Designing a minibinder against a Strongyloidea lipid-binding domain

The target is a protein from Strongyloidea nematodes that contains a lipid-binding serum glycoprotein N-terminal domain. Its binding site combines a helical face, rich in nonpolar and basic side chains, with neighbouring beta strands.

Target sequence: MNNGVHFSIKGAQFGASIKGRLEIGKKIRIARMSGEIKAKSESVNLDVKLVWNDFKFIPTVNMDSNVRVDFTHHLKPLKFLRKEIQKIVTSKVNSEVAKKITEAIEQQVNPRLQKLKEKMISMGYKEYDMEWTVQNNILRVVVKPKR

Starting binder, 90 residues: MIIRQVGDRLEFLFPADDIIKLARALLAFLDYLTDDGNLRKLFELLALARRNAGSNSDFEYEFKDDDDDDDLKMRFRFNPNGSVTIEIEQ

A model of the two together, with the target as the first chain:
Amino acid sequence: MNNGVHFSIKGAQFGASIKGRLEIGKKIRIARMSGEIKAKSESVNLDVKLVWNDFKFIPTVNMDSNVRVDFTHHLKPLKFLRKEIQKIVTSKVNSEVAKKITEAIEQQVNPRLQKLKEKMISMGYKEYDMEWTVQNNILRVVVKPKR
Amino acid sequence: MIIRQVGDRLEFLFPADDIIKLARALLAFLDYLTDDGNLRKLFELLALARRNAGSNSDFEYEFKDDDDDDDLKMRFRFNPNGSVTIEIEQ
Repeated sequence: MNNGVHFSIKGAQFGASIKGRLEIGKKIRIARMSGEIKAKSESVNLDVKLVWNDFKFIPTVNMDSNVRVDFTHHLKPLKFLRKEIQKIVTSKVNSEVAKKITEAIEQQVNPRLQKLKEKMISMGYKEYDMEWTVQNNILRVVVKPKR
Repeated sequence: MIIRQVGDRLEFLFPADDIIKLARALLAFLDYLTDDGNLRKLFELLALARRNAGSNSDFEYEFKDDDDDDDLKMRFRFNPNGSVTIEIEQ
């Protein structure tokens, strides 16, 4: 990666418990079942690449997790749908985490970088650029003249 | 990463939080530099370092945020070629 930052997490774990209610039938009141849907993953891989371009980071985010679900209490009969539910949850988790990280870069980081660029120009420092790296959890930036 | 339900939404928590620390460090650094006084001070130190060009001297300046457990550390190294390297750590 030329100018920018790249960080990744491999083999991370997560767990969540979501209380839920299921209604079955043509009408919303035929059957109600409540319980917990437990979701966990022991193999989360998150890759975030931020490419620097004129005081903006262009994010590319990929998340790969294998979410397993389990059902407790009155939701235990849903075990026959476990494989399909795990597929849906895994897809949703992967896309939502990637979306949230992308939005944070675009809505929080990039506006601050643009503000910094504007201030540097107004103060006479328009001939400077930045080169970013990450090493061992240390964020490093080199402020240098443009070429 | 830990996913926790808070009310009707999910929260995502990363273990040991290396990415969270980097994200916090990045945002705090940008808040530091977008202050007119701090930005001017950085480039004044750059100018001083360029007058001392030809030495590979490390000038370290440690910035600490007053917000206790969220200390932001910055080290500035003014390089002989007229650039400055800033290492940012949470």

All structures and outcomes here are inferred from a structure prediction model, and none is measured.

Initially, the binder's first two helices lie against the target's helical face and nearby strands, while its fourth strand pairs with target residues L139 to V143. Each variant is compared with the parent sequence, meaning the best design so far. Replacements always refer to the binder.

I88N is predicted to weaken binding. I88 hydrogen bonds to target L139 through its backbone and rests its side chain against the same residue. With asparagine, the model finds no reliable pose. Asparagine could make the same backbone bond, so the likely problem is a polar amide where a nonpolar side chain covered leucine.

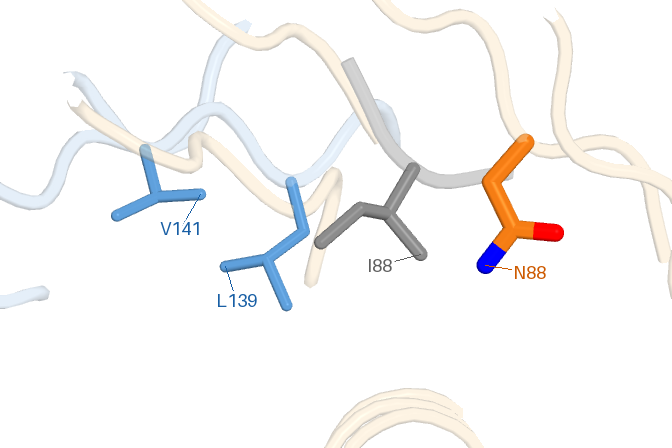
I88N laid onto the parent's pose near target L139 and V141, with the old side chain gray, the new one orange and target residues blue. Here and below, any dashes link polar atoms that lie close in one sampled model; only those that persist from model to model count as bonds in the text.

D31Y+T34V+D36Y+S83E is inferior by the score. In the parent, D31 and D36 form salt bridges with target R112 and K119, T34 meets target K115, L116 and K119, and S83 meets target K144. The variant's placement is uncertain. Removing both helical salt bridges is a plausible cause, though the four replacements cannot be separated.

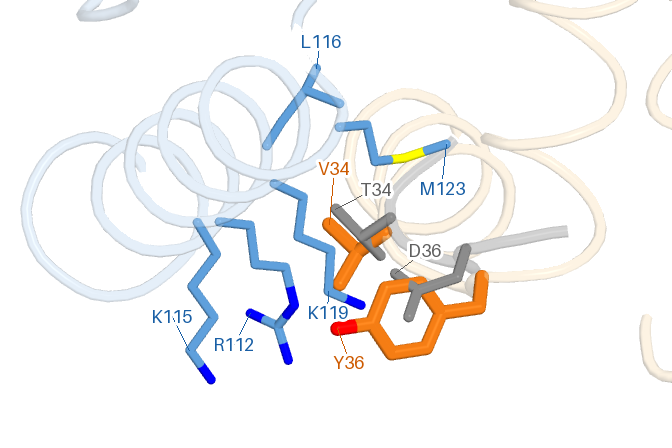
T34V and D36Y beside target R112, K115, L116, K119 and M123.

With D18H+L46Y, predicted binding weakens. Binder D18 only grazes target N137, and binder L46 sits against target Y128. No dependable complex emerges afterwards. Tyrosine may be too bulky there, but the lost charge at 18 could also matter.

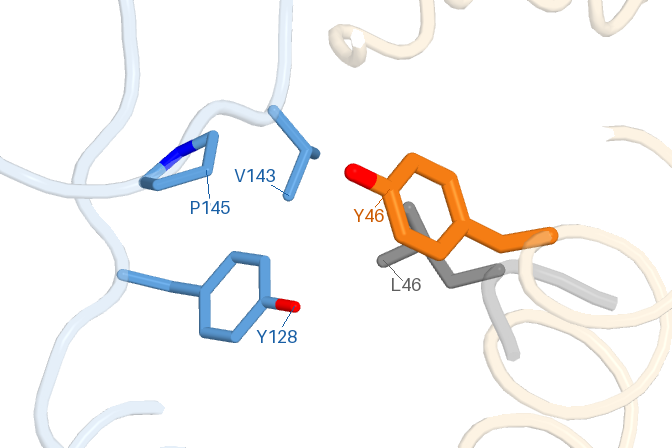
L46Y near target Y128, V143 and P145.

L10F+T85A comes out inferior by the score. Binder L10 has only a faint contact with target I18, whereas T85 lies across target R140 and V142. The variant does not dock convincingly. Alanine offers less surface and favors strands less than threonine, which could contribute.

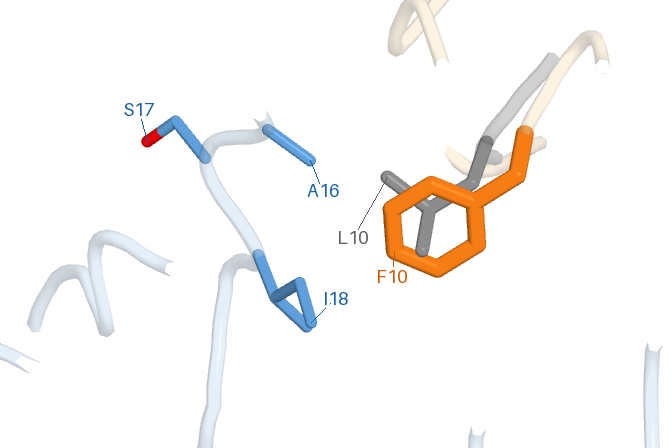
L10F near target A16, S17 and I18.

I86L is predicted to weaken binding. I86 meets target V141 through both a backbone hydrogen bond and its side chain, and leucine leaves the pose unresolved. The two residues are isomers, so shape seems to matter: isoleucine branches next to the backbone, which suits a strand.

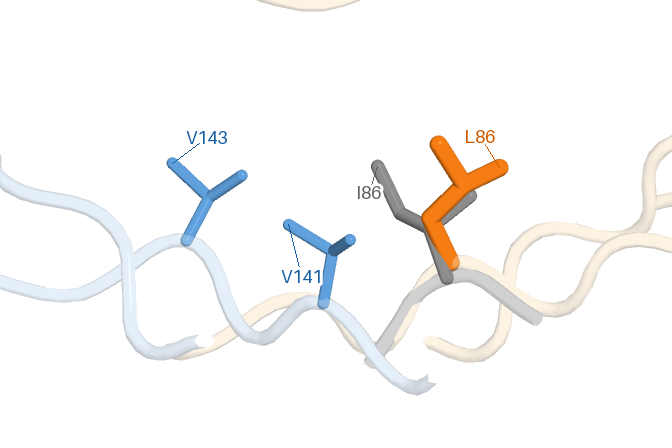
I86L beside target V141 and V143.

L22F leaves the score about level. In the first helix, leucine contacts target V134 and N137, while phenylalanine reaches target V5, F7, V134 and L139. Meanwhile, binder L27 loses target Q108 and V109, and T34 loses target L116. The gains and losses may cancel, and the starting sequence remains the parent.

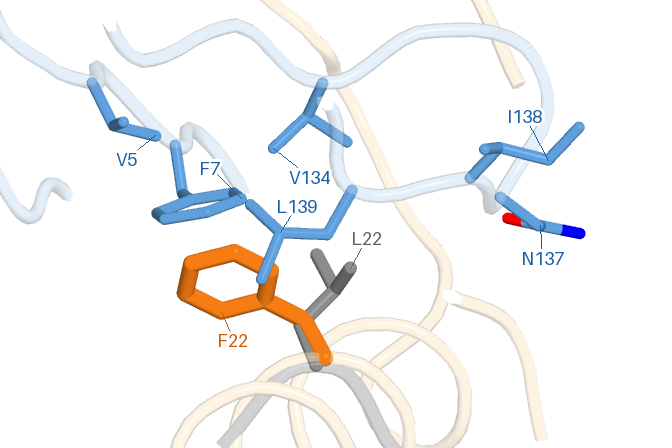
L22F among target V5, F7, V134, N137 and L139.

V84A+I88V is predicted to strengthen binding and becomes the parent sequence. A84 keeps the backbone hydrogen bond to target V143 but gives up valine's side-chain contact. V88 retains both kinds of contact with target L139. Smaller side chains might let the strands settle together, but the contacts themselves do not explain the gain.

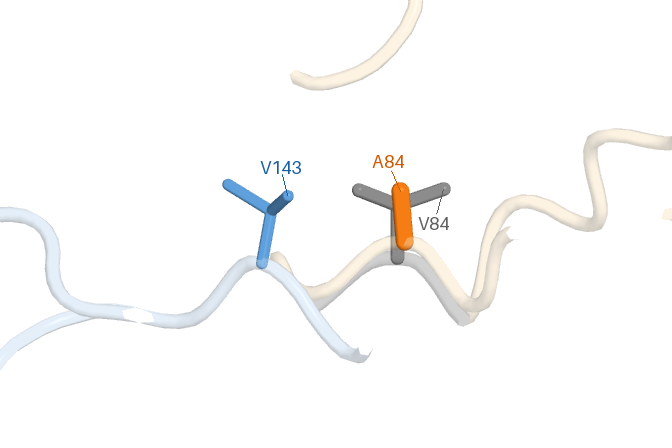
V84A opposite target V143.

L10E+L30M+R40Y+S83A is inferior by the score. Beforehand, L30 nestles against target R112 and L113, S83 touches target K144, R40 brushes target M123, and L10 has no consistent partner. Afterwards, the binder cannot be placed with confidence. Disturbing the helix contact at 30 is one candidate among several.

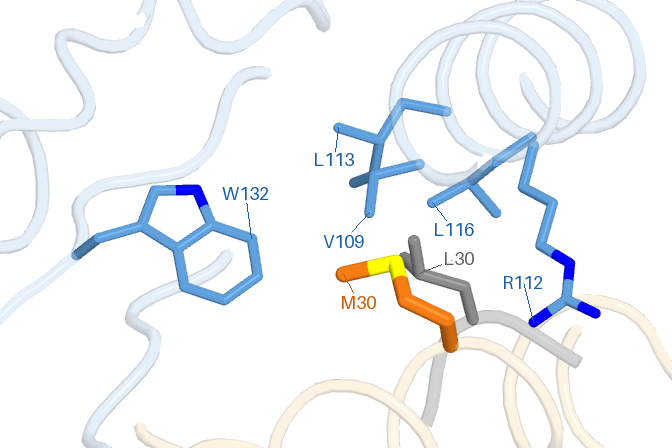
L30M among target V109, R112, L113, L116 and W132.

I3L makes no real difference to predicted binding. In this parent, neither isoleucine nor leucine at this first-strand position holds a lasting target contact, which fits the neutral result. I3 stays.

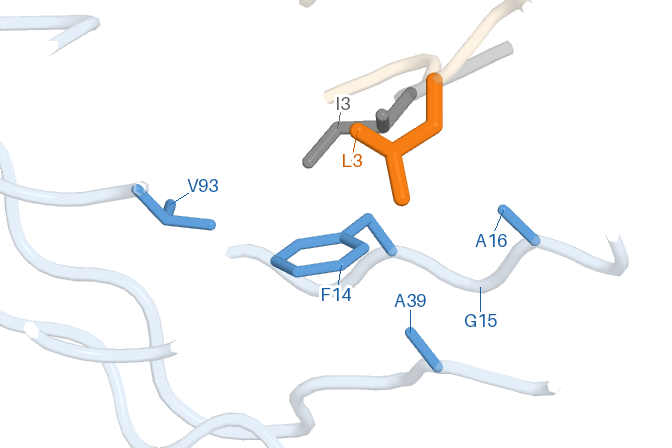
I3L near target F14, G15 and A16.

Q5W+L27Y+L30I+I86W is predicted to weaken binding. Q5 has no regular partner, but L27 contacts target Q108, V109 and R112, L30 contacts target R112 and L113, and I86 pairs with target V141. The model settles on no clear arrangement for the variant. Large rings may crowd the interface, and position 86 has already proved sensitive.

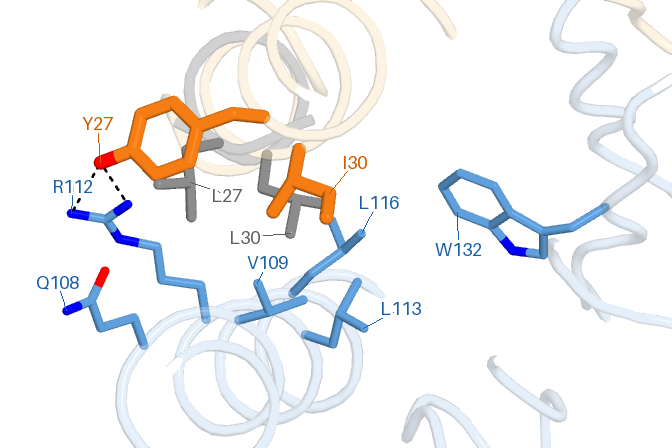
L30I and L27Y facing target Q108, V109, R112, L113 and L116.

I19F is superior by the score and is carried forward. Isoleucine in the first helix touches target F7 and I9. Phenylalanine keeps only F7, while binder L22 gains a contact with it too. This single replacement suggests that an aromatic ring fits well beside target F7, even without touching more residues.

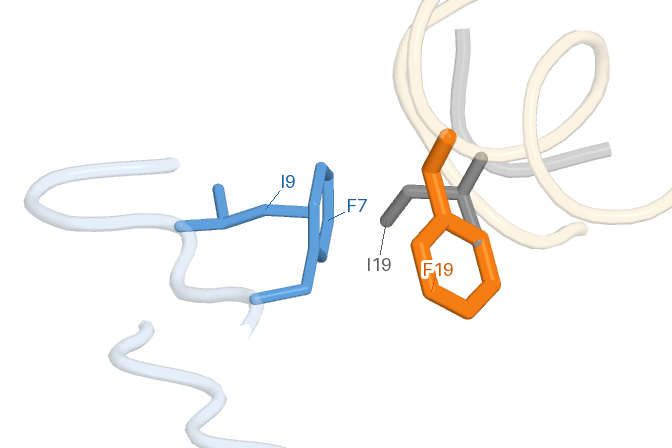
I19F beside target F7 and I9.

For L26E+A84M, the model predicts weaker binding. L26 sits among target F57, V109, W132 and L139, and glutamate keeps only W132 and L139. M84 preserves the backbone bond to target V143. New contacts from binder F14 to target I9 and binder L46 to target V143 do not compensate. A charge in this oily pocket is the likelier culprit, although it is not tested alone.

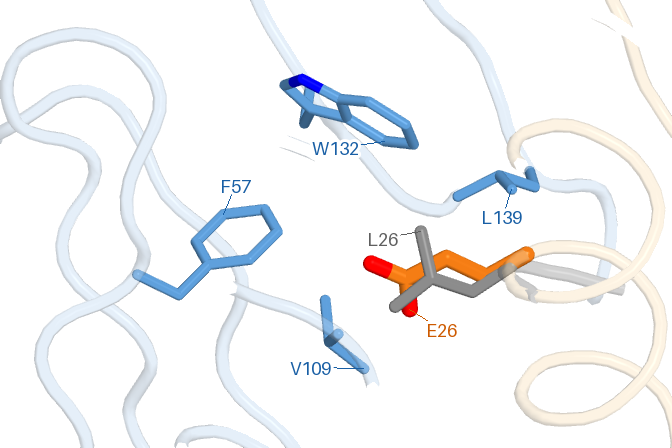
L26E among target F57, V109, W132 and L139.

R4H+L10K is superior by the score, giving a new parent sequence. R4 has no stable target contact, while H4 lightly touches target R21, L22 and E23. K10 lies against target I18 as leucine did, presumably using its hydrocarbon stem. Binder M1 and I3 leave target F14 and A16, I3 reaches target L22, and binder F12 gains target F14. The binder's N-terminal segment seems to shift, perhaps to a better fit.

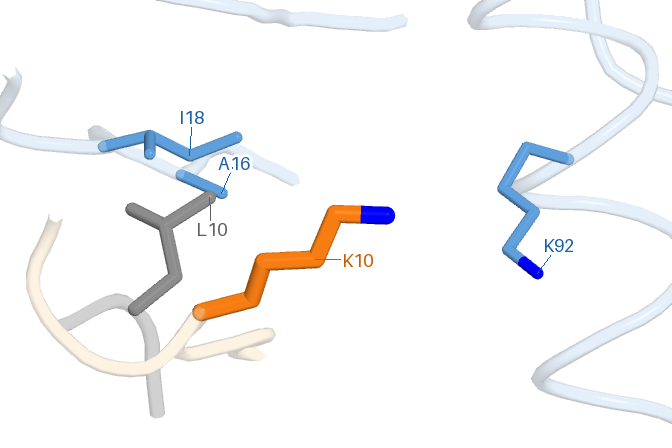
L10K near target A16, I18 and K92.

A16L+L27I+L46M+V88I is predicted to strengthen binding, and all four replacements are kept. Position 16 trades target I9 for target L46, and position 27 keeps target R112 but loses V109. M46 rests firmly against target Y128 and V143, which leucine only skimmed, perhaps because methionine is more flexible. The restored I88 holds target L139 as valine did.

Elsewhere, H4 gains a backbone hydrogen bond to target R21, and M1 and Q5 reach target L22 and I18. Binder F14, L22 and L26 lose target L46, V134 and F57, respectively. With so much moving, no single replacement earns the credit.

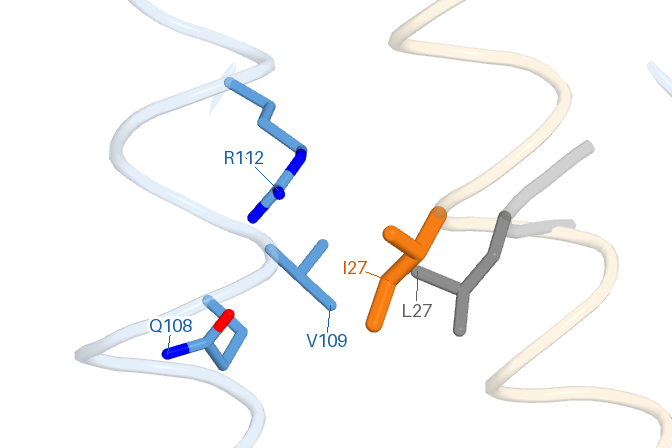
L27I beside target Q108, V109 and R112.

L42S is inferior by the score. Leucine in the second helix has a marginal contact with target V143, and serine has none that persists. Binder L16 and D36 gain target I9 and M123, but the new M1, H4 and Q5 contacts disappear. L42 may support the binder's own fold, which would explain these distant effects.

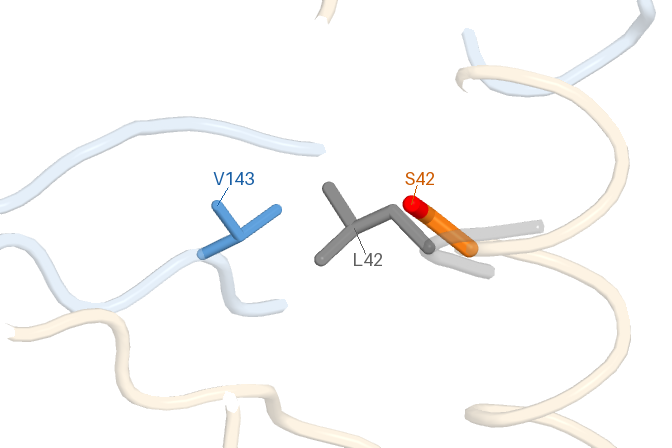
L42S near target V143.

Predicted binding is essentially unchanged by I3L+E87D. Position 3 goes from glancing contacts with target R21, L22 and I37 to R21 alone. The shorter D87 keeps the salt bridge to target R140 and the contact with target I138, so either acid seems adequate. Binder V6 loses its backbone bond to target K19, and binder L22 loses target F7. The parent sequence stays.

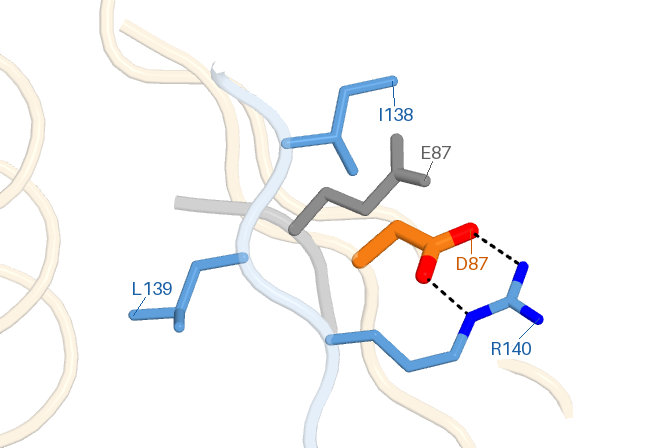
E87D beside target I138, L139 and R140.

The best design overall carries R4H+L10K+A16L+I19F+L27I+L46M+V84A. It is far superior to the start by the score, and its predicted interface is confident.

Final binder: MIIHQVGDRKEFLFPLDDFIKLARALIAFLDYLTDDGNLRKLFELMALARRNAGSNSDFEYEFKDDDDDDDLKMRFRFNPNGSATIEIEQ

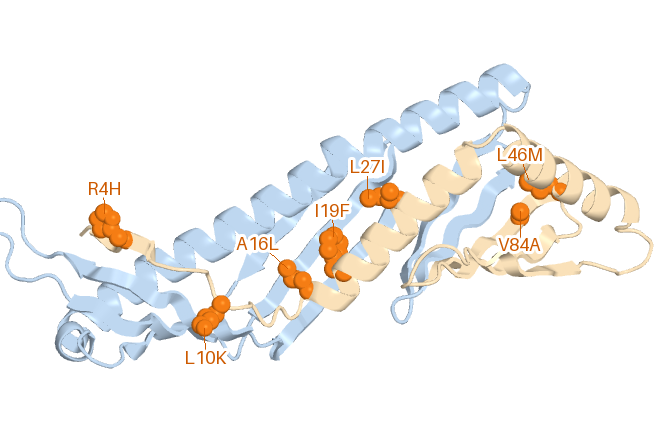
The whole final complex, with the target pale blue, the binder pale orange and side chains that differ from the start as orange spheres.

Against this target, the predictions favor backbone pairing on two fronts: binder positions 84, 86 and 88 with target V143, V141 and L139, and binder positions 4 and 6 with target R21 and K19. They prefer isoleucine at 86 and isoleucine or valine at 88, while alanine suffices at 84.

On the binder's helices, they favor phenylalanine at 19 beside target F7. The best design also has nonpolar side chains at 26 and 29 against target W132, at 30, 33 and 39 along target L113 to M123, and at 43 and 46 against target Y128. Its acids at 31, 36 and 87 meet target R112, K119 and R140.

The clearest things to avoid are asparagine at 88, leucine at 86 and serine at 42, each predicted to weaken binding on its own. Charge at 26, loss of the helical salt bridges and bulky rings at 27, 46 or 86 also look unfavorable, though that evidence comes only from combined replacements.